The binder covered a patch of a TIGR00725 family protein from Zooshikellaceae where several loops meet short stretches of helix. This surface mixes nonpolar side chains and exposed backbone with charged groups, most of them positive.

Target sequence: MIIGVFGSAIGASPLLEQQAELLGQCIAEAGATLITGACQGLPYAAVKGAKKYNGSTIGCTAVTHEQLHESMMGTSVSDYDQLIFIPDDFTHHHQHQVCLKYRNVVAVSRCDAAVFISGRWGSLNEFTIAYDIGKPIGVLTGSGGMTEFLPSLLEAFQKPSNSRLFFNEQPPILIQQLVENHQTNE

Starting minibinder, 92 residues: HRERLSPKARQVLLDMIAEAEAAGKPKAERFYRNILDHFENPKDLDDIAAEFDEDDLFEILGGNPRYQKYLGFFYRLLNGKADAADLDRLAQ

Folding the sequences together gives this model.
């Protein structure tokens, strides 16, 4: 099972970093693989949590080659058991802002479930991708940012989706709900 | 206690500002001026991090071959994971 963690790449509080680290720990303890956008902030805190508990980690990087990753993404190549790069033959590989959005699609598409913690505009993009393609979604309630607006956005738009949504304030319970949902649907 | 930039690191930020001014890129200029102010005039990193996000960093630095190598540093800085010594190393 692959579980994504998406959230604030910049400016996260220490308390939110602890919550993201606990998400990563819970994913590893469940025997699941963590996937992230290979960026700094809350996703990186989750990577540290998973690695501390010997979990497997996948990073979707916004660069085409390994030697660019550390200088552009600000995380070490060694933080990830696998890095997924922007393809060399992607028509827009030289447009770094496009590569960033391509990375979001790849990261979400590879998830069996996606977890959202805090976040701003970029995390909302990842949420709408997960929602539209029917990925199971966990929302860490009380984490602030765009997650505080998700109930009102869902109510306002009434857009149908095959995504099952789980809202919980406790990382262990939220991860267990996603794992149980995945096992039921195998 | 506030960290001081080396003369080389300070010059990199001044060059970034001058290039952004000359290119008519006010978002980039404002970002670099805020970074310089953080090191010299105790601007709070939390205020910078609230104004700029991941998309902004890629817009400002990602498409500039001269300064792309600083993108990872700014990511770490705005998360409290880097300092003036890290910028000094990159400026060497």
């Amino acid at each position: 099972m692959i579980i994504g963690v998406f959230g604030s790449a910049i400016g996260a509080s220490p308390l939110l970093e602890q919550q993201a680290e606990l998400l990563g720990q819970c994913i590893a303890e469940a025997g699941a693989t963590l996937i992230t956008g290979a960026c700094q902030g809350l996703p990186y805190a989750a990577v540290k949590g998973a690695k501390k508990y010997n979990g497997s980690t996948i990073g979707c990087t916004a660069v085409t080659h390994e030697q660019l990753h550390e200088s552009m993404m600000g995380t070490s190549v060694s933080d990830y058991d696998q890095l997924i790069f922007i393809p060399d033959d992607f028509t827009h590989h030289h447009q770094h802002q496009v590569c960033l959005k391509y990375r979001n699609v790849v990261a979400v598409s590879r998830c069996d479930a996606a977890v959202f913690i805090s976040g701003r505009w970029g995390s909302l993009n990842e949420f709408t991708i997960a929602y539209d393609i029917g990925k199971p979604i966990g929302v860490l309630t009380g984490s602030g940012g765009m997650t505080e607006f998700l109930p009102s956005l869902l109510e306002a738009f009434q857009k149908p989706s095959n995504s099952r949504l789980f809202f919980n304030e406790q990382p262990p319970i939220l991860i267990q709900q996603l794992v149980e949902n995945h096992q039921t649907n195998e | 206690h506030r960290e001081r930039l080396s003369p080389k690191a300070r010059q990199v930020l001044l060059d970034m500002i001058a290039e952004a001014e000359a290119a008519g890129k006010p978002k980039a200029e404002r970002f670099y001026r805020n970074i310089l102010d953080h090191f010299e005039n105790p601007k709070d990193l939390d205020d910078i991090a609230a104004e700029f996000d991941e998309d902004d960093l890629f817009e400002i630095l990602g498409g500039n071959p001269r300064y792309q190598k600083y993108l990872g540093f700014f990511y770490r800085l705005l998360n409290g994971k880097a300092d003036a010594a890290d910028l000094d190393r990159l400026a060497q």

All structures here were generated by a model, and the effects on binding were predicted from those structures, not measured.

At the start, the binder met the target mainly through its fourth and fifth helices. Helix 4 lay against target I10, H96 and L100 and formed salt bridges with K101 and R103. Helix 5 followed the target loops around I10 and Q40 and the stretch from S71 to G74. Just before helix 4, the backbone of binder A49, A50 and F52 hydrogen-bonded to target R120.

## Variant 1: D55N/L57F/L78F/N79Q

Binder D55 formed a salt bridge with target K101, while L57, L78 and N79 all rested against target I10. L78 also hydrogen-bonded through its backbone to target G11, and N79 bonded to the backbone of A9 and G11.

With all four mutations, the binder was predicted to bind far more weakly than the starting design, which was retained. No reliable bound arrangement emerged. Crowding around target I10 and the loss of a charge pair are both plausible causes, but their effects could not be separated.

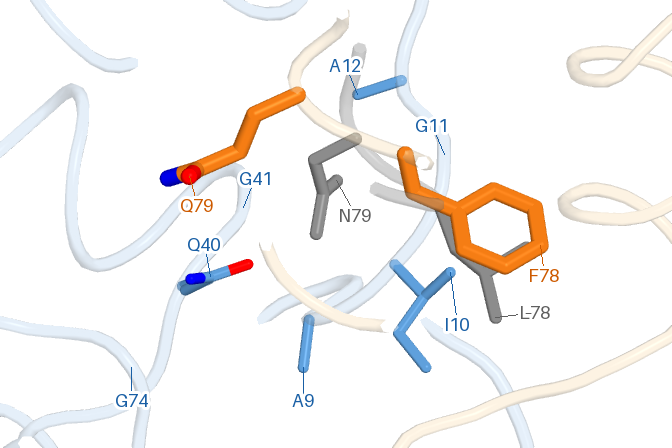
Binder mutations N79Q and L78F near target A9, I10 and G11, with old side chains in gray, new ones in orange and target residues in blue. The close-ups each come from a single predicted structure, whose polar contacts are dashed; the discussion ignores those that don't recur across predictions.

## Variant 2: V12I

Binder V12, in helix 1, had no consistent contact with the target. The V12I variant was predicted to be better able to bind, and it became the best design so far.

I12 made no lasting contact either, so the interface did not explain the gain. The extra methyl group may have improved packing within the binder itself.

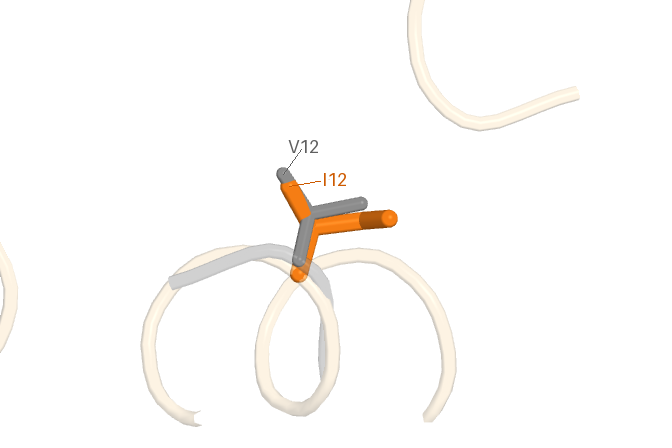
Binder mutation V12I, with no target residue near enough to be drawn.

## Variant 3: Y75W

Binder Y75, in helix 5, nestled among target A9, I10, C39, Q40 and M73. For Y75W, the prediction was a probable impairment relative to the best design so far, and tyrosine stayed.

W75 kept the same neighbors and added a hydrogen bond to the backbone of target A9. The larger ring may have fitted this space less comfortably. An extra hydrogen bond does not by itself make a better interface.

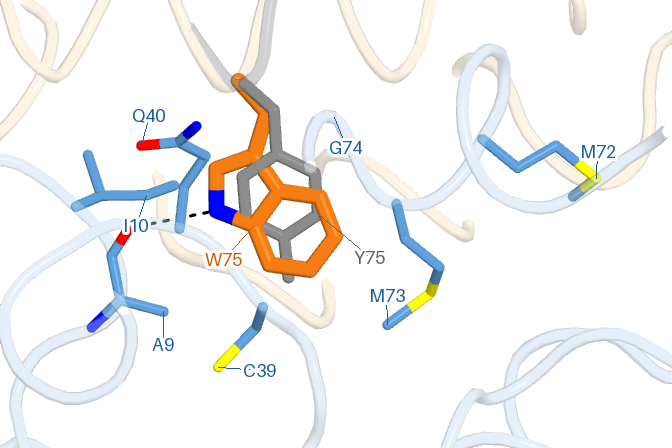
Binder mutation Y75W among target A9, I10, C39, Q40 and M73.

## Variant 4: D55Q

Binder D55, in helix 4, paired its negative charge with target K101. Once D55Q was introduced, the modelled interaction weakened, so the mutation was dropped.

Q55 still hydrogen-bonded to target K101 and also reached the backbone of Q97. These neutral bonds apparently did not make up for the salt bridge, which suggests that charge mattered at this position.

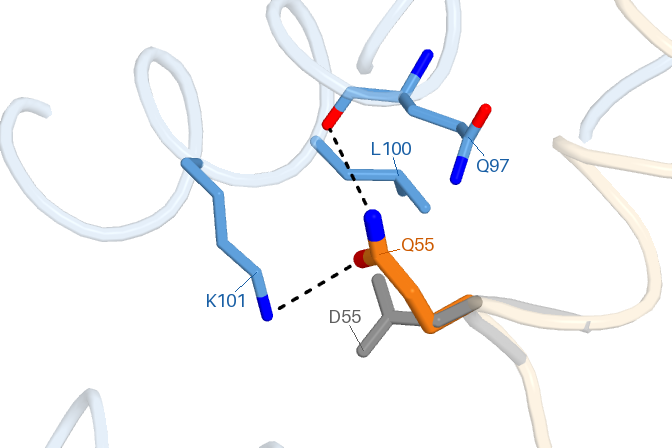
Binder mutation D55Q beside target Q97, L100 and K101.

## Variant 5: D53E/E54S/D55Y/Q68H

Binder D53 only grazed target I10, R120 and W121. E54 lay against target A9 and L100 and formed a salt bridge with R103, next to the bridge from D55 to K101. In the best design so far, Q68 touched target M72 and hydrogen-bonded to H96.

This variant was expected to show far weaker binding and was set aside. The model could not place it on the target with confidence. Removing the acids that faced target R103 and K101 is a likely contributor, although no single mutation could be blamed.

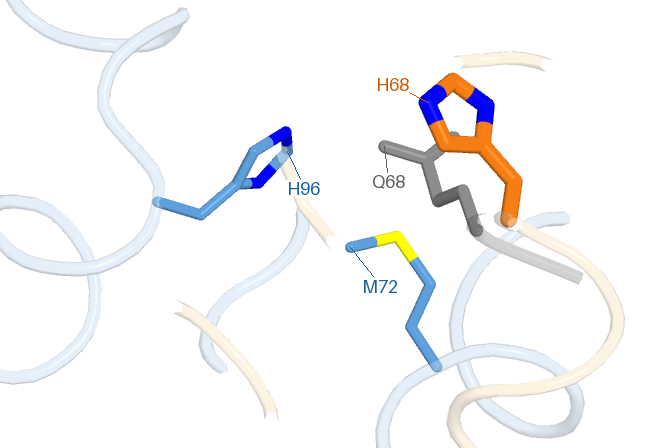
Binder mutation Q68H, overlaid on the earlier design's pose, with target M72 and H96.

## Variant 6: L71F

Binder L71, in helix 5, leaned against target M72. With L71F, the binder was predicted to bind more weakly than the best design so far, which kept its leucine.

F71 touched the same methionine and found no new partner. Aromatic rings often sit well against methionine, but here the branched leucine may simply have matched the available shape better.

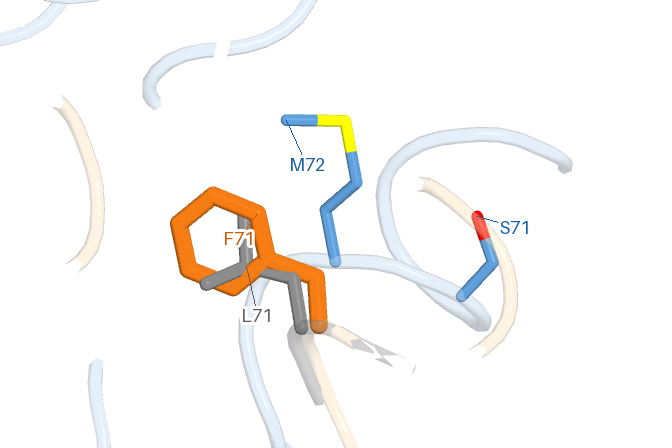
Binder mutation L71F next to target S71 and M72.

## Variant 7: N79L

Binder N79 hydrogen-bonded to the backbone of target A9 and G11 while resting against I10. The N79L variant was predicted to be far less able to bind and was not kept.

It yielded no dependable pose. Leucine is close to asparagine in size, but its side chain cannot form hydrogen bonds, so it probably left the target loop's backbone without a polar partner. The N79Q mutation in variant 1 retained an amide at a longer reach, but was never tested alone.

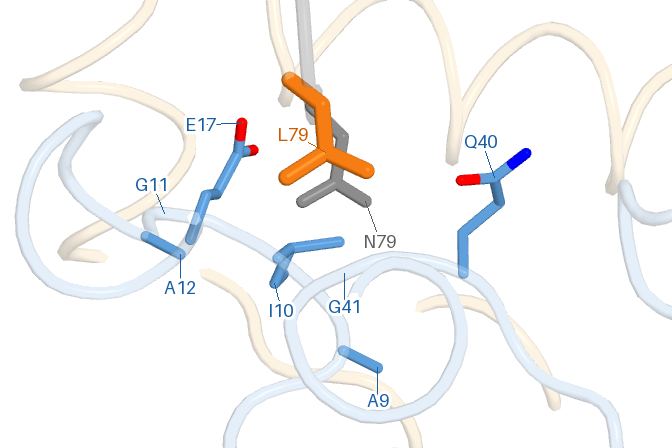
Binder mutation N79L by the target loop of A9, I10, G11 and A12.

## Variant 8: E54L/F58I/Q68H/L71A

Binder E54 bridged to target R103 and touched A9 and L100, while F58 sat among target A62, M73, H96 and L100. Q68 and L71 both contacted target M72, and Q68 also bonded to H96.

The computed verdict on this combination was a probable large impairment, leaving the best design so far unchanged. No convincing complex was obtained. The variant removed a charge and shrank two hydrophobic side chains, and any of its mutations could have contributed.

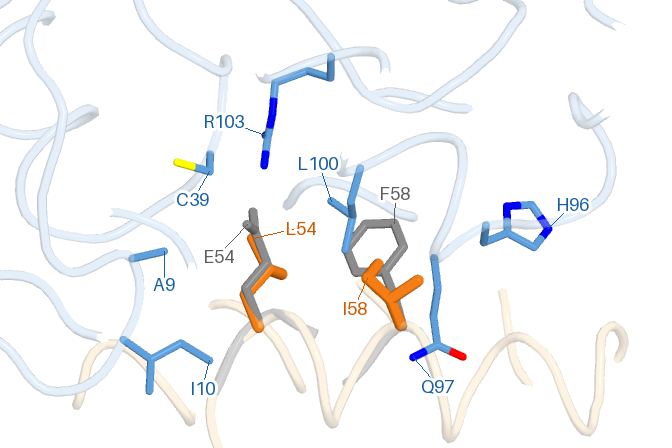
Binder mutations F58I and E54L, overlaid on the earlier design's pose, near target A9, H96, L100 and R103.

## Variant 9: G62A/G63D/K69P/Y75F

In the loop after helix 4, binder G62 made a backbone hydrogen bond to target H96, and G63 brushed the same residue. In helix 5, K69 skimmed target S71, and Y75 lay among target A9, I10, C39, Q40 and M73.

Once these mutations were introduced, the predicted interaction strengthened. All four were carried forward alongside V12I.

Binder A62 kept the backbone bond and now also pressed against target H96. D63 lightly touched target H94 and H96, P69 remained marginal to S71, and F75 contacted only I10 and Q40. Replacing glycines and adding a proline may have stiffened this part of the binder. A smaller ring at 75 would also be consistent with the tryptophan result, but no mutation could be credited individually.

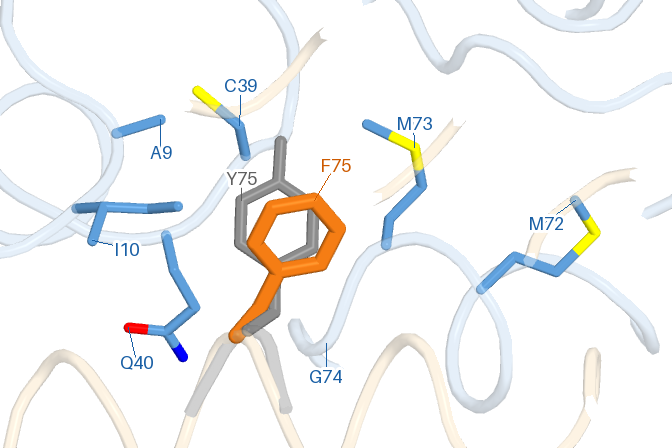
Binder mutation Y75F with target A9, I10, C39, Q40 and M73.

## Variant 10: K43R

Binder K43 sat in a loop and did not regularly touch the target. The K43R variant was expected to bind far more weakly than the best design so far, so lysine remained.

R43 kept the positive charge and likewise stayed clear of the target. The contacts offered no explanation for so large an effect.

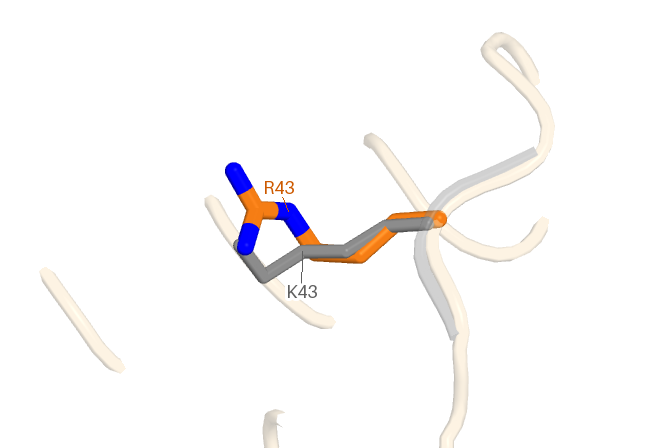
Binder mutation K43R, with no target residue within drawing range.

## Variant 11: Y70D

Binder Y70, in helix 5, had only glancing contact with target S71. With Y70D, the binder was predicted to bind far more weakly, and the mutation was discarded.

The model settled on no trustworthy pose. So faint a contact hardly explains the loss. The tyrosine may have supported the binder's own fold, or the new acid may have been repelled by nearby target E70.

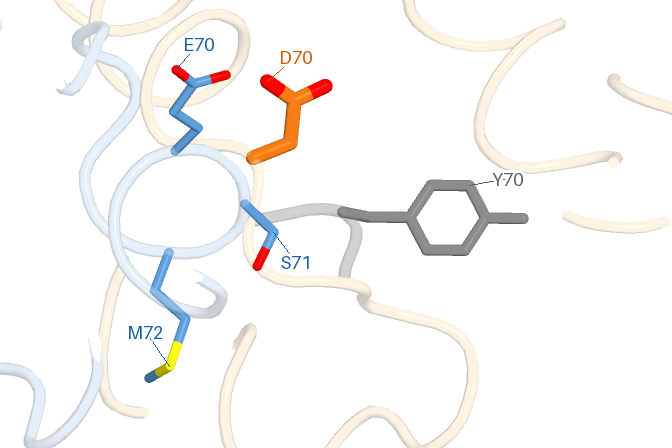
Binder mutation Y70D, overlaid on the earlier design's pose, near target E70, S71 and M72.

## Variant 12: E59R

Binder E59, in helix 4, lay against target Q97. The E59R variant was predicted to be far less able to bind than the best design so far, and glutamate was retained.

R59 still touched target Q97, but contacts disappeared elsewhere. Binder F58 lost target A62 and M73, and binder K81 lost its salt bridge with target E17. A positive charge on the helix facing target K101 and R103 may have shifted the whole binder.

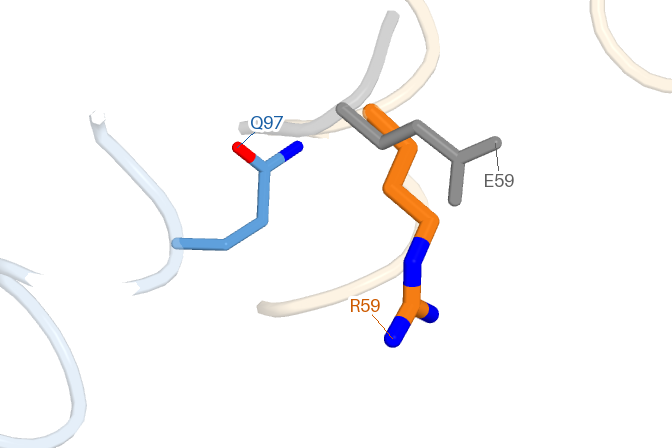
Binder mutation E59R beside target Q97.

## Variant 13: D55S/D63G/G72P/K81G

Binder D55 and K81 formed salt bridges with target K101 and E17, respectively, although K81 also sat near the like charge of target K48. D63 was at the fringe of target H94 and H96, and G72 made a backbone-to-backbone hydrogen bond with target S71.

The prediction for this set was a probable severe impairment, and none of it was adopted. Its placement on the target was uncertain. Proline lacks a backbone NH and can distort a helix, so it may have disrupted the bond to target S71, but the removal of the charge pairs could have mattered as much.

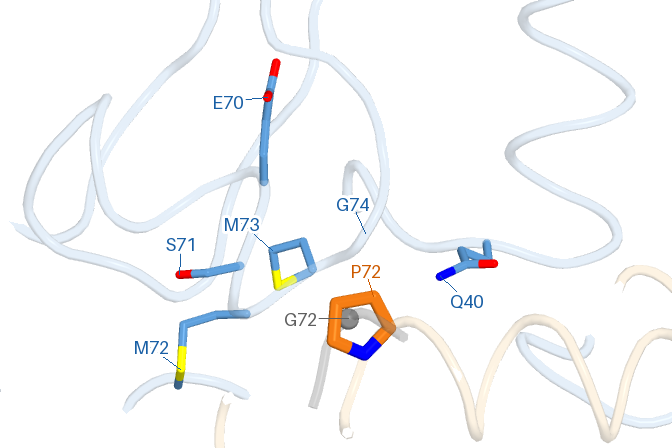
Binder mutation G72P near target Q40, S71, M72, M73 and G74.

## Variant 14: P42G

Binder P42, the loop neighbor of K43, had no persistent contact with the target. Once P42G was introduced, the modelled interaction strengthened, and this variant became the best design so far.

G42 did not engage the target either, so any benefit was presumably indirect. Glycine allows backbone angles that proline forbids and may have let the loop relax.

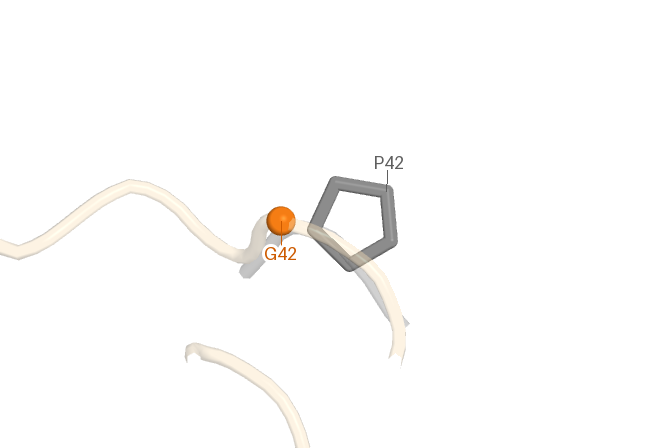
Binder mutation P42G, with no target residue close enough to appear.

## Variant 15: D63N

In the best design so far, binder D63 now hydrogen-bonded to target H96. The D63N variant was expected to bind about as strongly, and aspartate stayed.

N63 made only light contact with target H94, H96 and Q97. Neither the charge nor the hydrogen bond therefore seemed essential here, in contrast to the salt bridge at binder position 55.

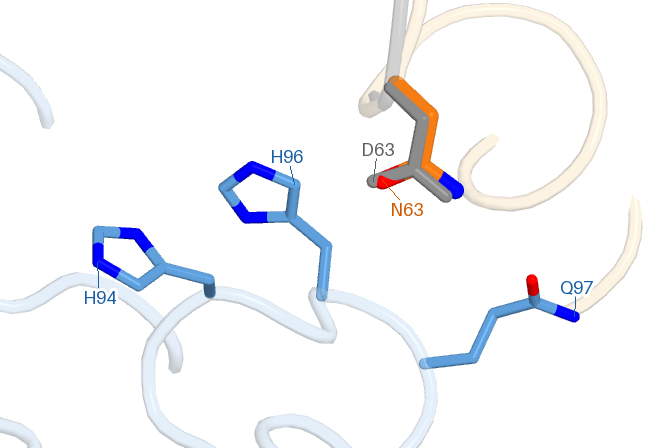
Binder mutation D63N near target H94, H96 and Q97.

## The resulting design

The best design overall was variant 14, carrying V12I/P42G/G62A/G63D/K69P/Y75F. It was predicted to bind far more strongly than the starting design, with a confidently modelled interface.

Final sequence: HRERLSPKARQILLDMIAEAEAAGKPKAERFYRNILDHFENGKDLDDIAAEFDEDDLFEILADNPRYQPYLGFFFRLLNGKADAADLDRLAQ

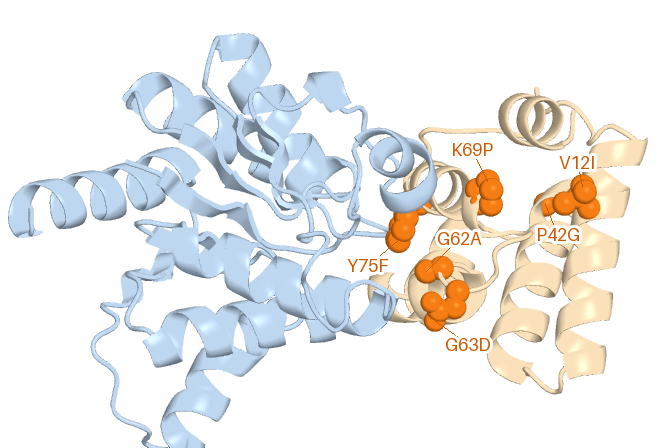
The whole final complex, with the target in pale blue, the binder in pale orange and the side chains that differ from the start as orange spheres.

## What this target wants from a binder

The predictions favored an acidic helix 4, with binder E54 and D55 facing target R103 and K101, and no arginine at 59. They also favored asparagine at binder 79 to bond with the backbone of target A9 and G11. Single mutations supported the choices at 55, 59 and 79, whereas E54 was only ever changed in combination.

The favored nonpolar contacts came from binder L57, F75 and L78 around target I10, F58 against target M73, H96 and L100, and L71 against target M72. Bulkier rings at 71 and 75 were disfavored. Binder backbone bonds to target R120, H96 and S71, the last from G72, completed the modelled interface together with the salt bridge from binder K81 to target E17. Binder position 63 accepted either aspartate or asparagine.

Among binder residues with little or no target contact, the predictions favored I12 and G42, and argued against arginine at 43 or aspartate at 70. Above all, they favored preserving the charge pairs on helix 4 and the polar match to the target's exposed backbone.